User: A phenylalanine sits on a strand of my target, a bacterial 2'-5' RNA ligase superfamily protein, where an 84-residue minibinder is modelled to dock.

Target: MAEEFLMLMADFDDESQRIMSGWYEKLHAEGFVGKQTPNLPFHISLACFSLDKESEAVSEMNELAKNFKAVPVHISHIGLFAGGSVLYAAPDMNPADLLELRKSIKTEKYEQYSWTPHATILIDEPVIIQRAMPFFVESFQPFMGKITKLQLCAFWPTREIAMVNLEA

Starting binder: MKYTITPNSKLDIDFDDDDENVKGYAILIKVDNEKAVEAMKELSKSLPKLKTKEDIKDFIKLLKKFVDKGKIIGVEIEEIKKKN

In silico complex, binder last:
Amino acid sequence: MAEEFLMLMADFDDESQRIMSGWYEKLHAEGFVGKQTPNLPFHISLACFSLDKESEAVSEMNELAKNFKAVPVHISHIGLFAGGSVLYAAPDMNPADLLELRKSIKTEKYEQYSWTPHATILIDEPVIIQRAMPFFVESFQPFMGKITKLQLCAFWPTREIAMVNLEA
Amino acid sequence: MKYTITPNSKLDIDFDDDDENVKGYAILIKVDNEKAVEAMKELSKSLPKLKTKEDIKDFIKLLKKFVDKGKIIGVEIEEIKKKN
């Protein structure tokens, strides 16, 4: 048994991807490589589910795409979890459209902690995250991001299960 | 719990050391680019390790200093709780 959970991801559009990739590349140039999962687009995790919800989660993802268009998300903050391993970019507090998408998820969630929307830029040991933060601030600029795709994956190992575009 | 730090606000954050459900803190920093870069270079020189709740309180006090100086626009802090 290798896989542990499912994640429904809200994936950013190409322009947002270019901006966030620029932030990571500046960190990489300063020597910060990180341990984040390779080959994933920048995203905000919307929800996690237990493995036995896979078919239900796929059906819900497709229903969400029928009811929601692309979601604007103002990326306005740099964030970290104190003593934690994640350096991220985050929306305004109470991002209404993103919260509405999250609230519409009816499939029973499998989550250990309260939900804090964030777009991971770097995962590494806590002392490394603390050192990386000033360099991230140097390259960071707030921007209006856009969620244009929903994607369901299983972890670990990573398995891409399904994806659907949100209409403009 | 969410806490917001703005210029000249009182810092009344009193982390409950006995609350077993609080497992961490999200620290969100609203920046403008040039002033925040200077502040973060200073922070990196004296940044304490964030291992204890007291370390986190000290870090937040330092961030508030930069907010009061206008180098950081604001700080949001959210308690991360275990779900049961």

How do they meet?

Reply: The binder's second strand pairs with the target's backbone around that residue, Phe81. Its first helix lies along target residues Gln130 to Glu138, and its tail follows target Gln112 to Ser114. All structures and outcomes here are computed, with effects judged by comparing predicted interfaces rather than by measurement. Each variant is compared with the template, the best design so far.

User: What about Asp18 to Glu, in a binder loop with no steady target contact?

Reply: It ranks about level with the start, which remains the template. The longer acid also makes no lasting contact.

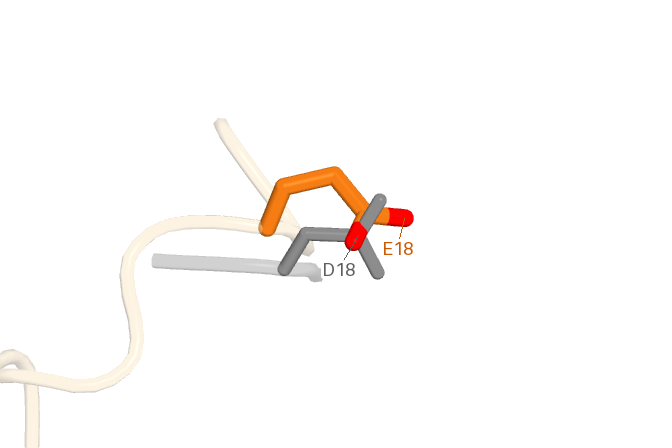
Asp18 to Glu, old side chain gray and new orange; target residues, blue in close-ups, are too distant to draw. Each close-up shows one of several predicted models, with close polar atoms joined by dashes; the text counts only contacts that most of the models share.

User: And Leu47 to Ile, in the first helix, where leucine touches target Gln130?

Reply: This ranks higher and becomes the template. Isoleucine reaches target Leu80, Pro126, Ile129 and Met133 as well as Gln130. Its branching near the backbone probably suits this largely hydrophobic hollow between strand and helix.

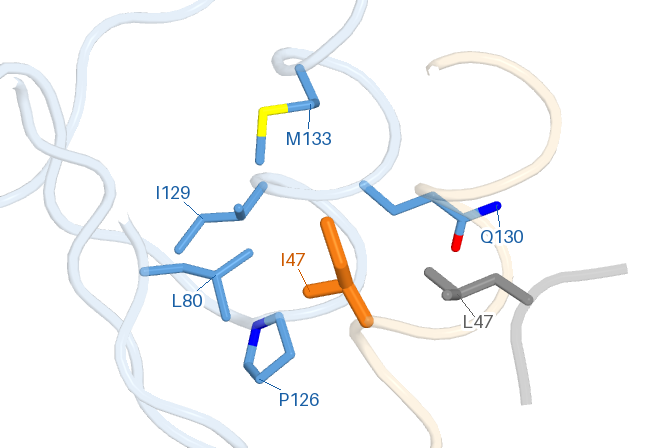
Leu47 to Ile, with target Leu80, Pro126, Ile129, Gln130 and Met133.

User: What of Met40 to Ile, Ser44 to Pro and Pro48 to Ser? Along that helix, Met40 meets target Met133 and Val137, Ser44 hydrogen-bonds to target Gln130, and Pro48 covers target Pro126, Val127 and Gln130.

Reply: Predicted affinity is lower. Ile40 adds target Pro134, but position 44 loses target Met133 and position 48 loses target Val127. A mid-helix proline may distort the fit, though no substitution is isolated.

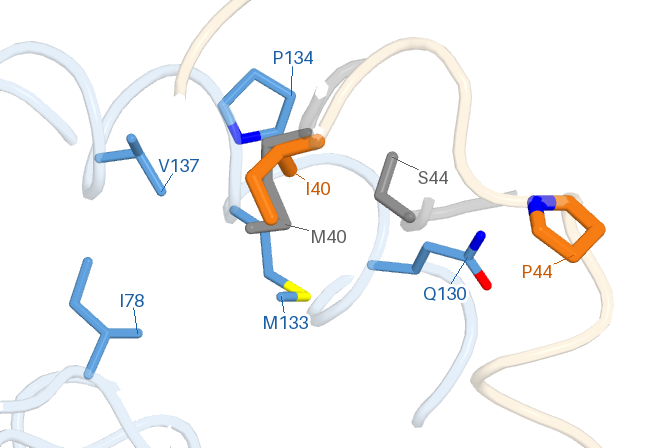
Met40 to Ile and Ser44 to Pro, with target Gln130, Met133, Pro134 and Val137.

User: Suppose Met40 goes to Glu, with Glu76 to Tyr and Glu79 to His in the third strand? Glu76 touches target Asp92 and Met93, while Glu79 grazes target Ser114.

Reply: The variant is far inferior by the score. Glu40 trades target Met133 and Val137 for Pro134 and Glu138, and Tyr76 gains target His77 but loses a hydrogen bond to Met93. An acid facing a hydrophobic patch, beside another acid, plausibly contributes.

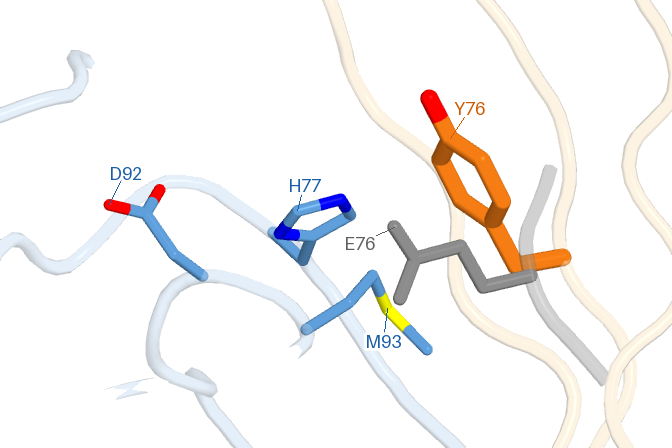
Glu76 to Tyr, with target His77, Asp92 and Met93.

User: How does Ile29 to Tyr fare? Its backbone pairs with target Ile78.

Reply: It ranks lower. Tyrosine keeps the pairing and leans on target Ile78 and Leu80, while binder Ile27 loses that leucine. The ring may crowd its strand neighbour.

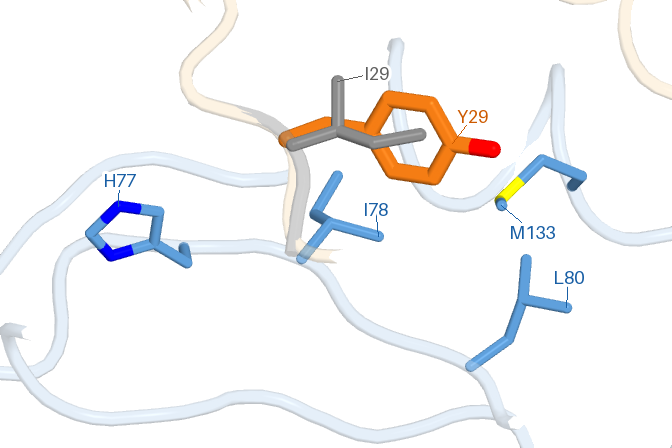
Ile29 to Tyr, with target His77, Ile78, Leu80 and Met133.

User: And Asp17 to Glu, another loop position without a steady partner?

Reply: Predicted affinity is essentially unchanged, probably because glutamate also stays clear of the target. The template keeps aspartate.

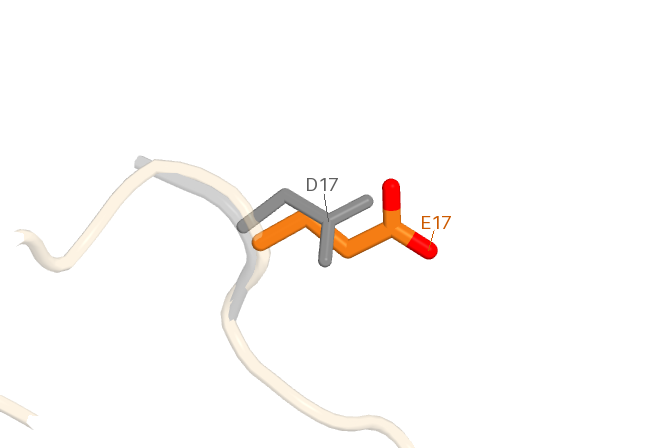
Asp17 to Glu, with no target residue near enough to draw.

User: What about Pro48 to His alone, over target Pro126, Val127 and Gln130?

Reply: It is inferior by the score. Histidine holds none of those contacts, and binder Ser44 loses some packing too. Compact proline seems to fit the start of the target's helix better.

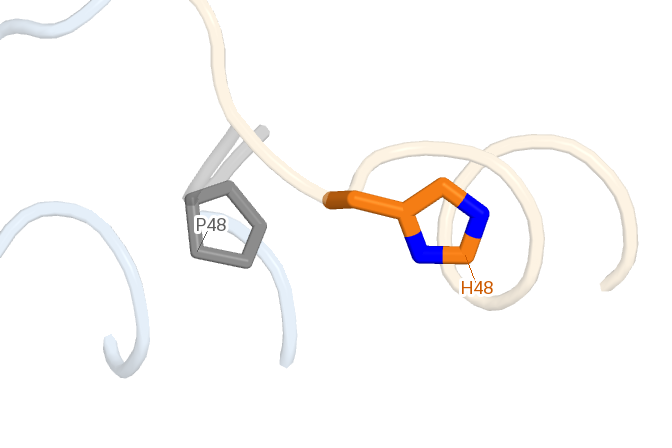
Pro48 to His, with no target residue close enough to show.

User: Take Lys2 to Leu, Leu50 to Ile and Glu76 to His. Strand residues Lys2 and Glu76 flank target Met93, and loop residue Leu50 touches target Ala82.

Reply: Together they rank much lower. Ile50 adds target Gly83, but His76 lacks the hydrogen bond to target Met93, and the binder's first helix sheds contacts. The cost cannot be assigned to one substitution.

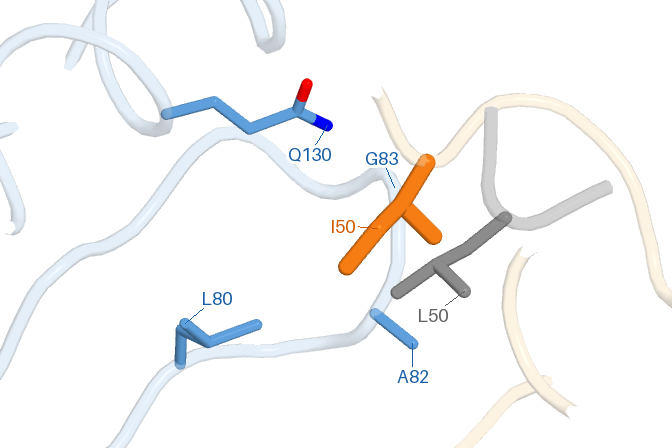
Leu50 to Ile, with target Leu80, Ala82, Gly83 and Gln130.

User: What of Leu28 to Phe, Lys30 to Met and Ile47 to Pro? Leu28 touches target His77, Tyr88, Ala90 and Met93, Lys30 shares that histidine, and Ile47 fills the hollow.

Reply: Predicted affinity is lower. Both strand positions keep their partners, and Phe28 adds target Thr116, but Pro47 merely brushes target Arg131. Emptying the hollow is a likely cause, though untested alone.

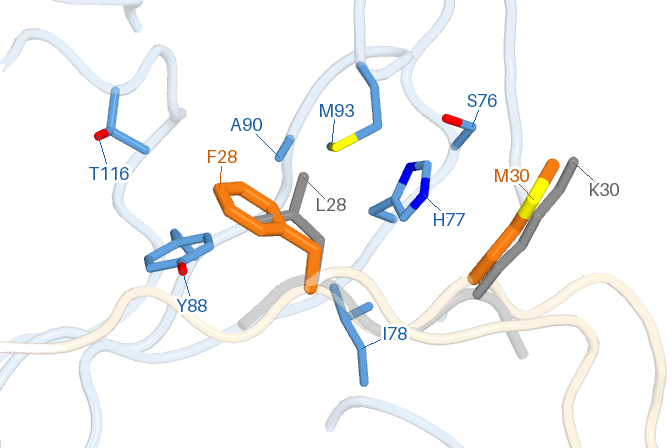
Leu28 to Phe and Lys30 to Met, with target His77, Tyr88, Ala90, Met93 and Thr116.

User: And Tyr25 to Arg, where the second strand's backbone bonds to target Ala82?

Reply: That ranks far lower. The backbone bond survives, yet binder Ser44 lets go of target Gln130. Perhaps the ring supports the binder's fold; the local contacts don't explain the drop.

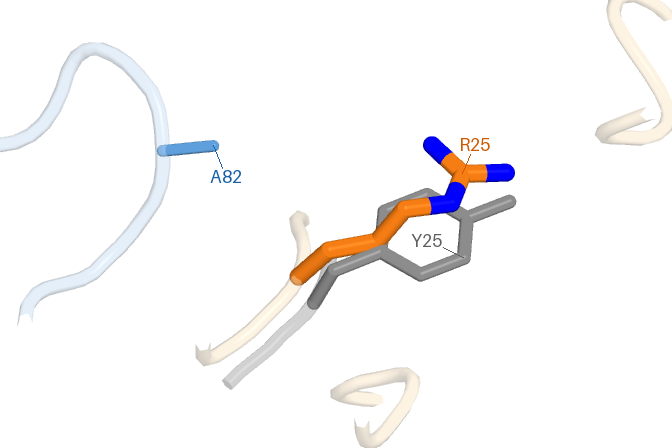
Tyr25 to Arg, with target Ala82.

User: Consider Lys30 to Ala, Met40 to Val and Lys45 to Ala. On the target, Lys30 meets His77, Met40 meets Met133 and Val137, and Lys45 skims Gln130.

Reply: By the score, this is inferior. Those contacts persist and Val40 adds target Pro134, so no lost contact explains it. Valine's weaker preference for helices might play a part.

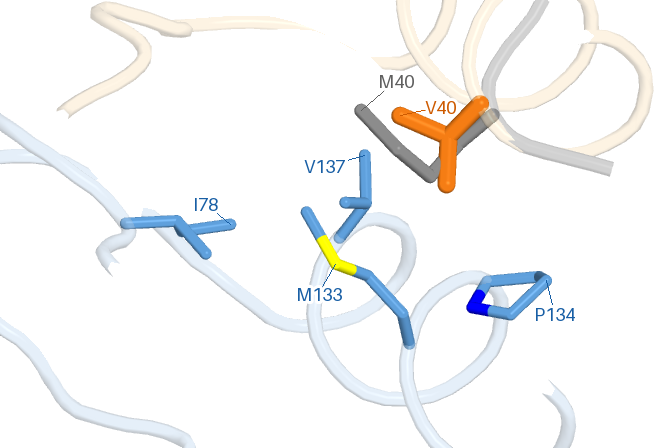
Met40 to Val, with target Ile78, Met133, Pro134 and Val137.

User: What about Lys82 to Tyr, in the tail, just brushing target Gln112 and Tyr113?

Reply: The ranking hardly moves, and the template stands. The new ring rests against target Tyr113 without evident benefit.

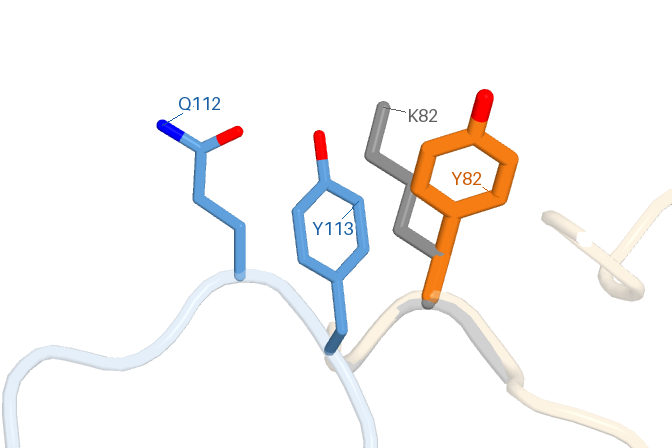
Lys82 to Tyr, with target Gln112 and Tyr113.

User: And Leu43 to Gly, Ile56 to Val and Lys83 to Leu? In the helices, Leu43 has no steady partner and Ile56 touches target Ala82. Lys83 lies along target Gln112 to Ser114, near Arg102.

Reply: The variant is superior by the score, and all three substitutions enter the template. Leu83 keeps the tail's packing and backbone bond without a positive charge beside target Arg102. Gly43 makes no steady contact and Val56 only grazes target Ala82, so relief of repulsion is plausible, though not isolated.

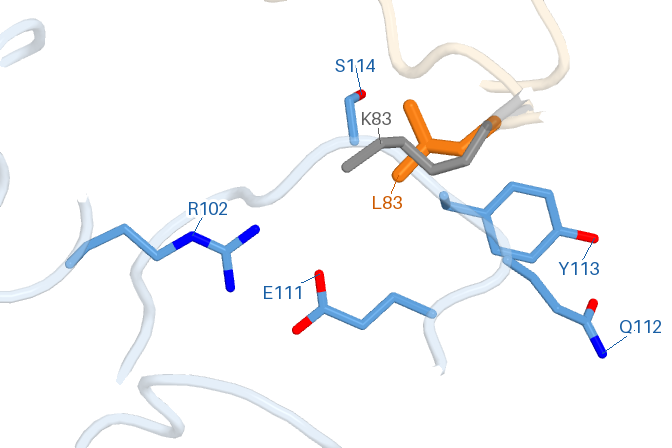
Lys83 to Leu, with target Arg102, Glu111, Gln112, Tyr113 and Ser114.

User: What of Ile27 to Phe, Ser44 to Asn and Val56 to Lys? On the target, Ile27 pairs with and rests against Leu80, Ser44 meets Gln130 and Met133, and Val56 skims Ala82.

Reply: Predicted affinity is much lower. Phe27 keeps the backbone bond but shifts its packing to target Ala82, and Asn44 loses target Met133. The larger side chains may collectively overfill this region.

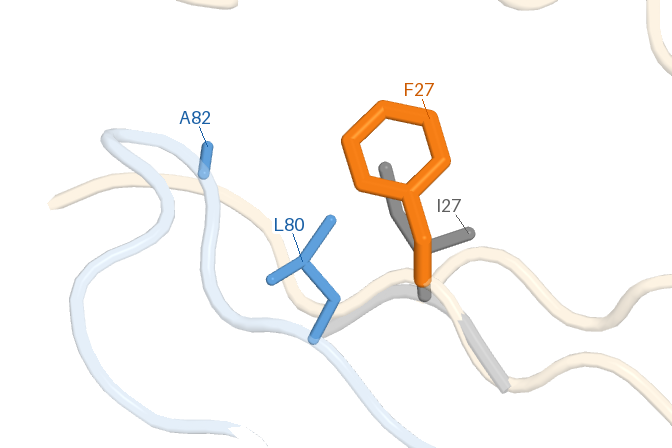
Ile27 to Phe, with target Leu80 and Ala82.

User: Suppose Ile27 goes to Val, with Lys2 to Arg and Glu76 to Tyr? Lys2 now hydrogen-bonds to target Asn94, and Glu76 to the backbone of target Met93.

Reply: It roughly ties, leaving the template unchanged. Val27 loses side-chain contact with target Leu80, which binder Phe59 picks up. Tyr76 touches target His77 and gives up its bond to target Met93, while Arg2 forms one. Gains and losses may cancel.

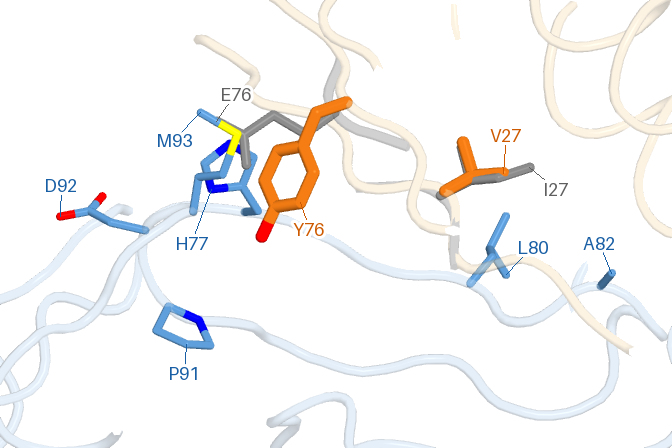
Glu76 to Tyr and Ile27 to Val, with target His77, Leu80, Ala82 and Met93.

User: How about Lys45 to Leu, in the first helix, scarcely reaching target Gln130?

Reply: It ranks far lower. Leucine only skims target Pro134, while distant contacts rearrange and binder Lys2 loses its bond to target Asn94. A hydrophobic residue here may alter the docking, but the cause is unclear.

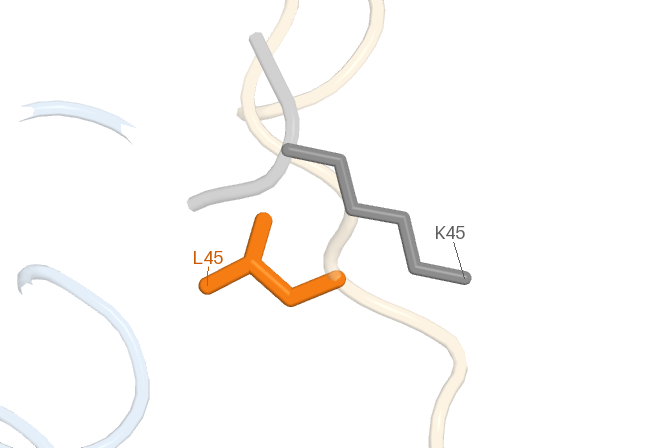
Lys45 to Leu, with no target residue within drawing range.

User: And Lys45 to Glu, from the same glancing contact?

Reply: Predicted affinity stays about the same, so lysine remains. Glutamate likewise grazes target Gln130, suggesting that polarity matters more here than the sign of the charge.

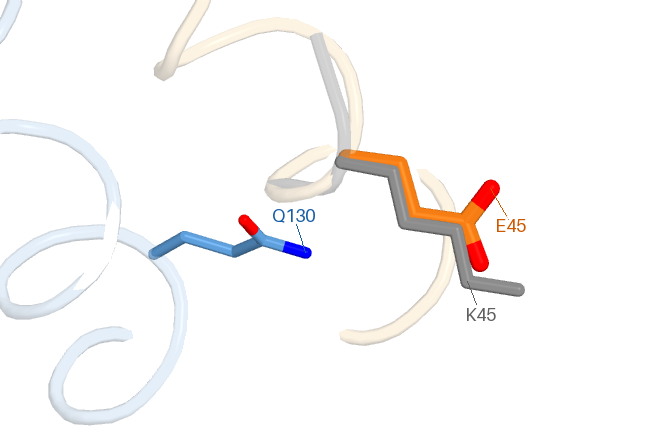
Lys45 to Glu, with target Gln130.

User: Which design ranks highest overall?

Reply: The one carrying Leu47 to Ile, Leu43 to Gly, Ile56 to Val and Lys83 to Leu. It ranks far higher than the start, and its interface is confidently predicted.

Final binder: MKYTITPNSKLDIDFDDDDENVKGYAILIKVDNEKAVEAMKEGSKSIPKLKTKEDVKDFIKLLKKFVDKGKIIGVEIEEIKKLN

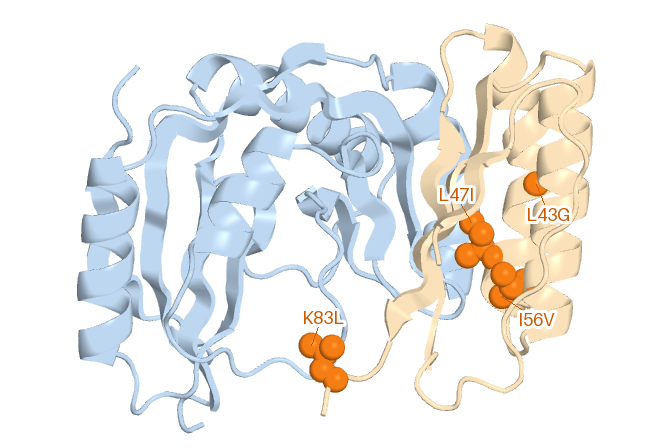
The final complex, target pale blue and binder pale orange, with side chains changed from the start as orange spheres.

User: What does this target want from a binder?

Reply: The predictions favor a strand whose backbone, at binder positions 25, 27 and 29, pairs with target Ala82, Leu80 and Ile78. Side chains still matter there: tyrosine is preferred to arginine at 25, and modest aliphatic residues to rings at 29 and possibly 27.

Against the target's helix, they favor binder Ile47 in the hydrophobic hollow and compact Pro48 beside it, each supported by a single substitution. Evidence from combinations, which is less certain, points to a flexible hydrophobic Met40, a small hydrogen-bonding Ser44 and an uncharged residue at 83, where the tail's backbone bonds to target Gln112.

They argue against leucine at binder position 45, where either charge serves, and more tentatively against proline at 44 or 47 and an acid at 40. Extra contacts alone promise little if they unsettle the fit of strand and helix.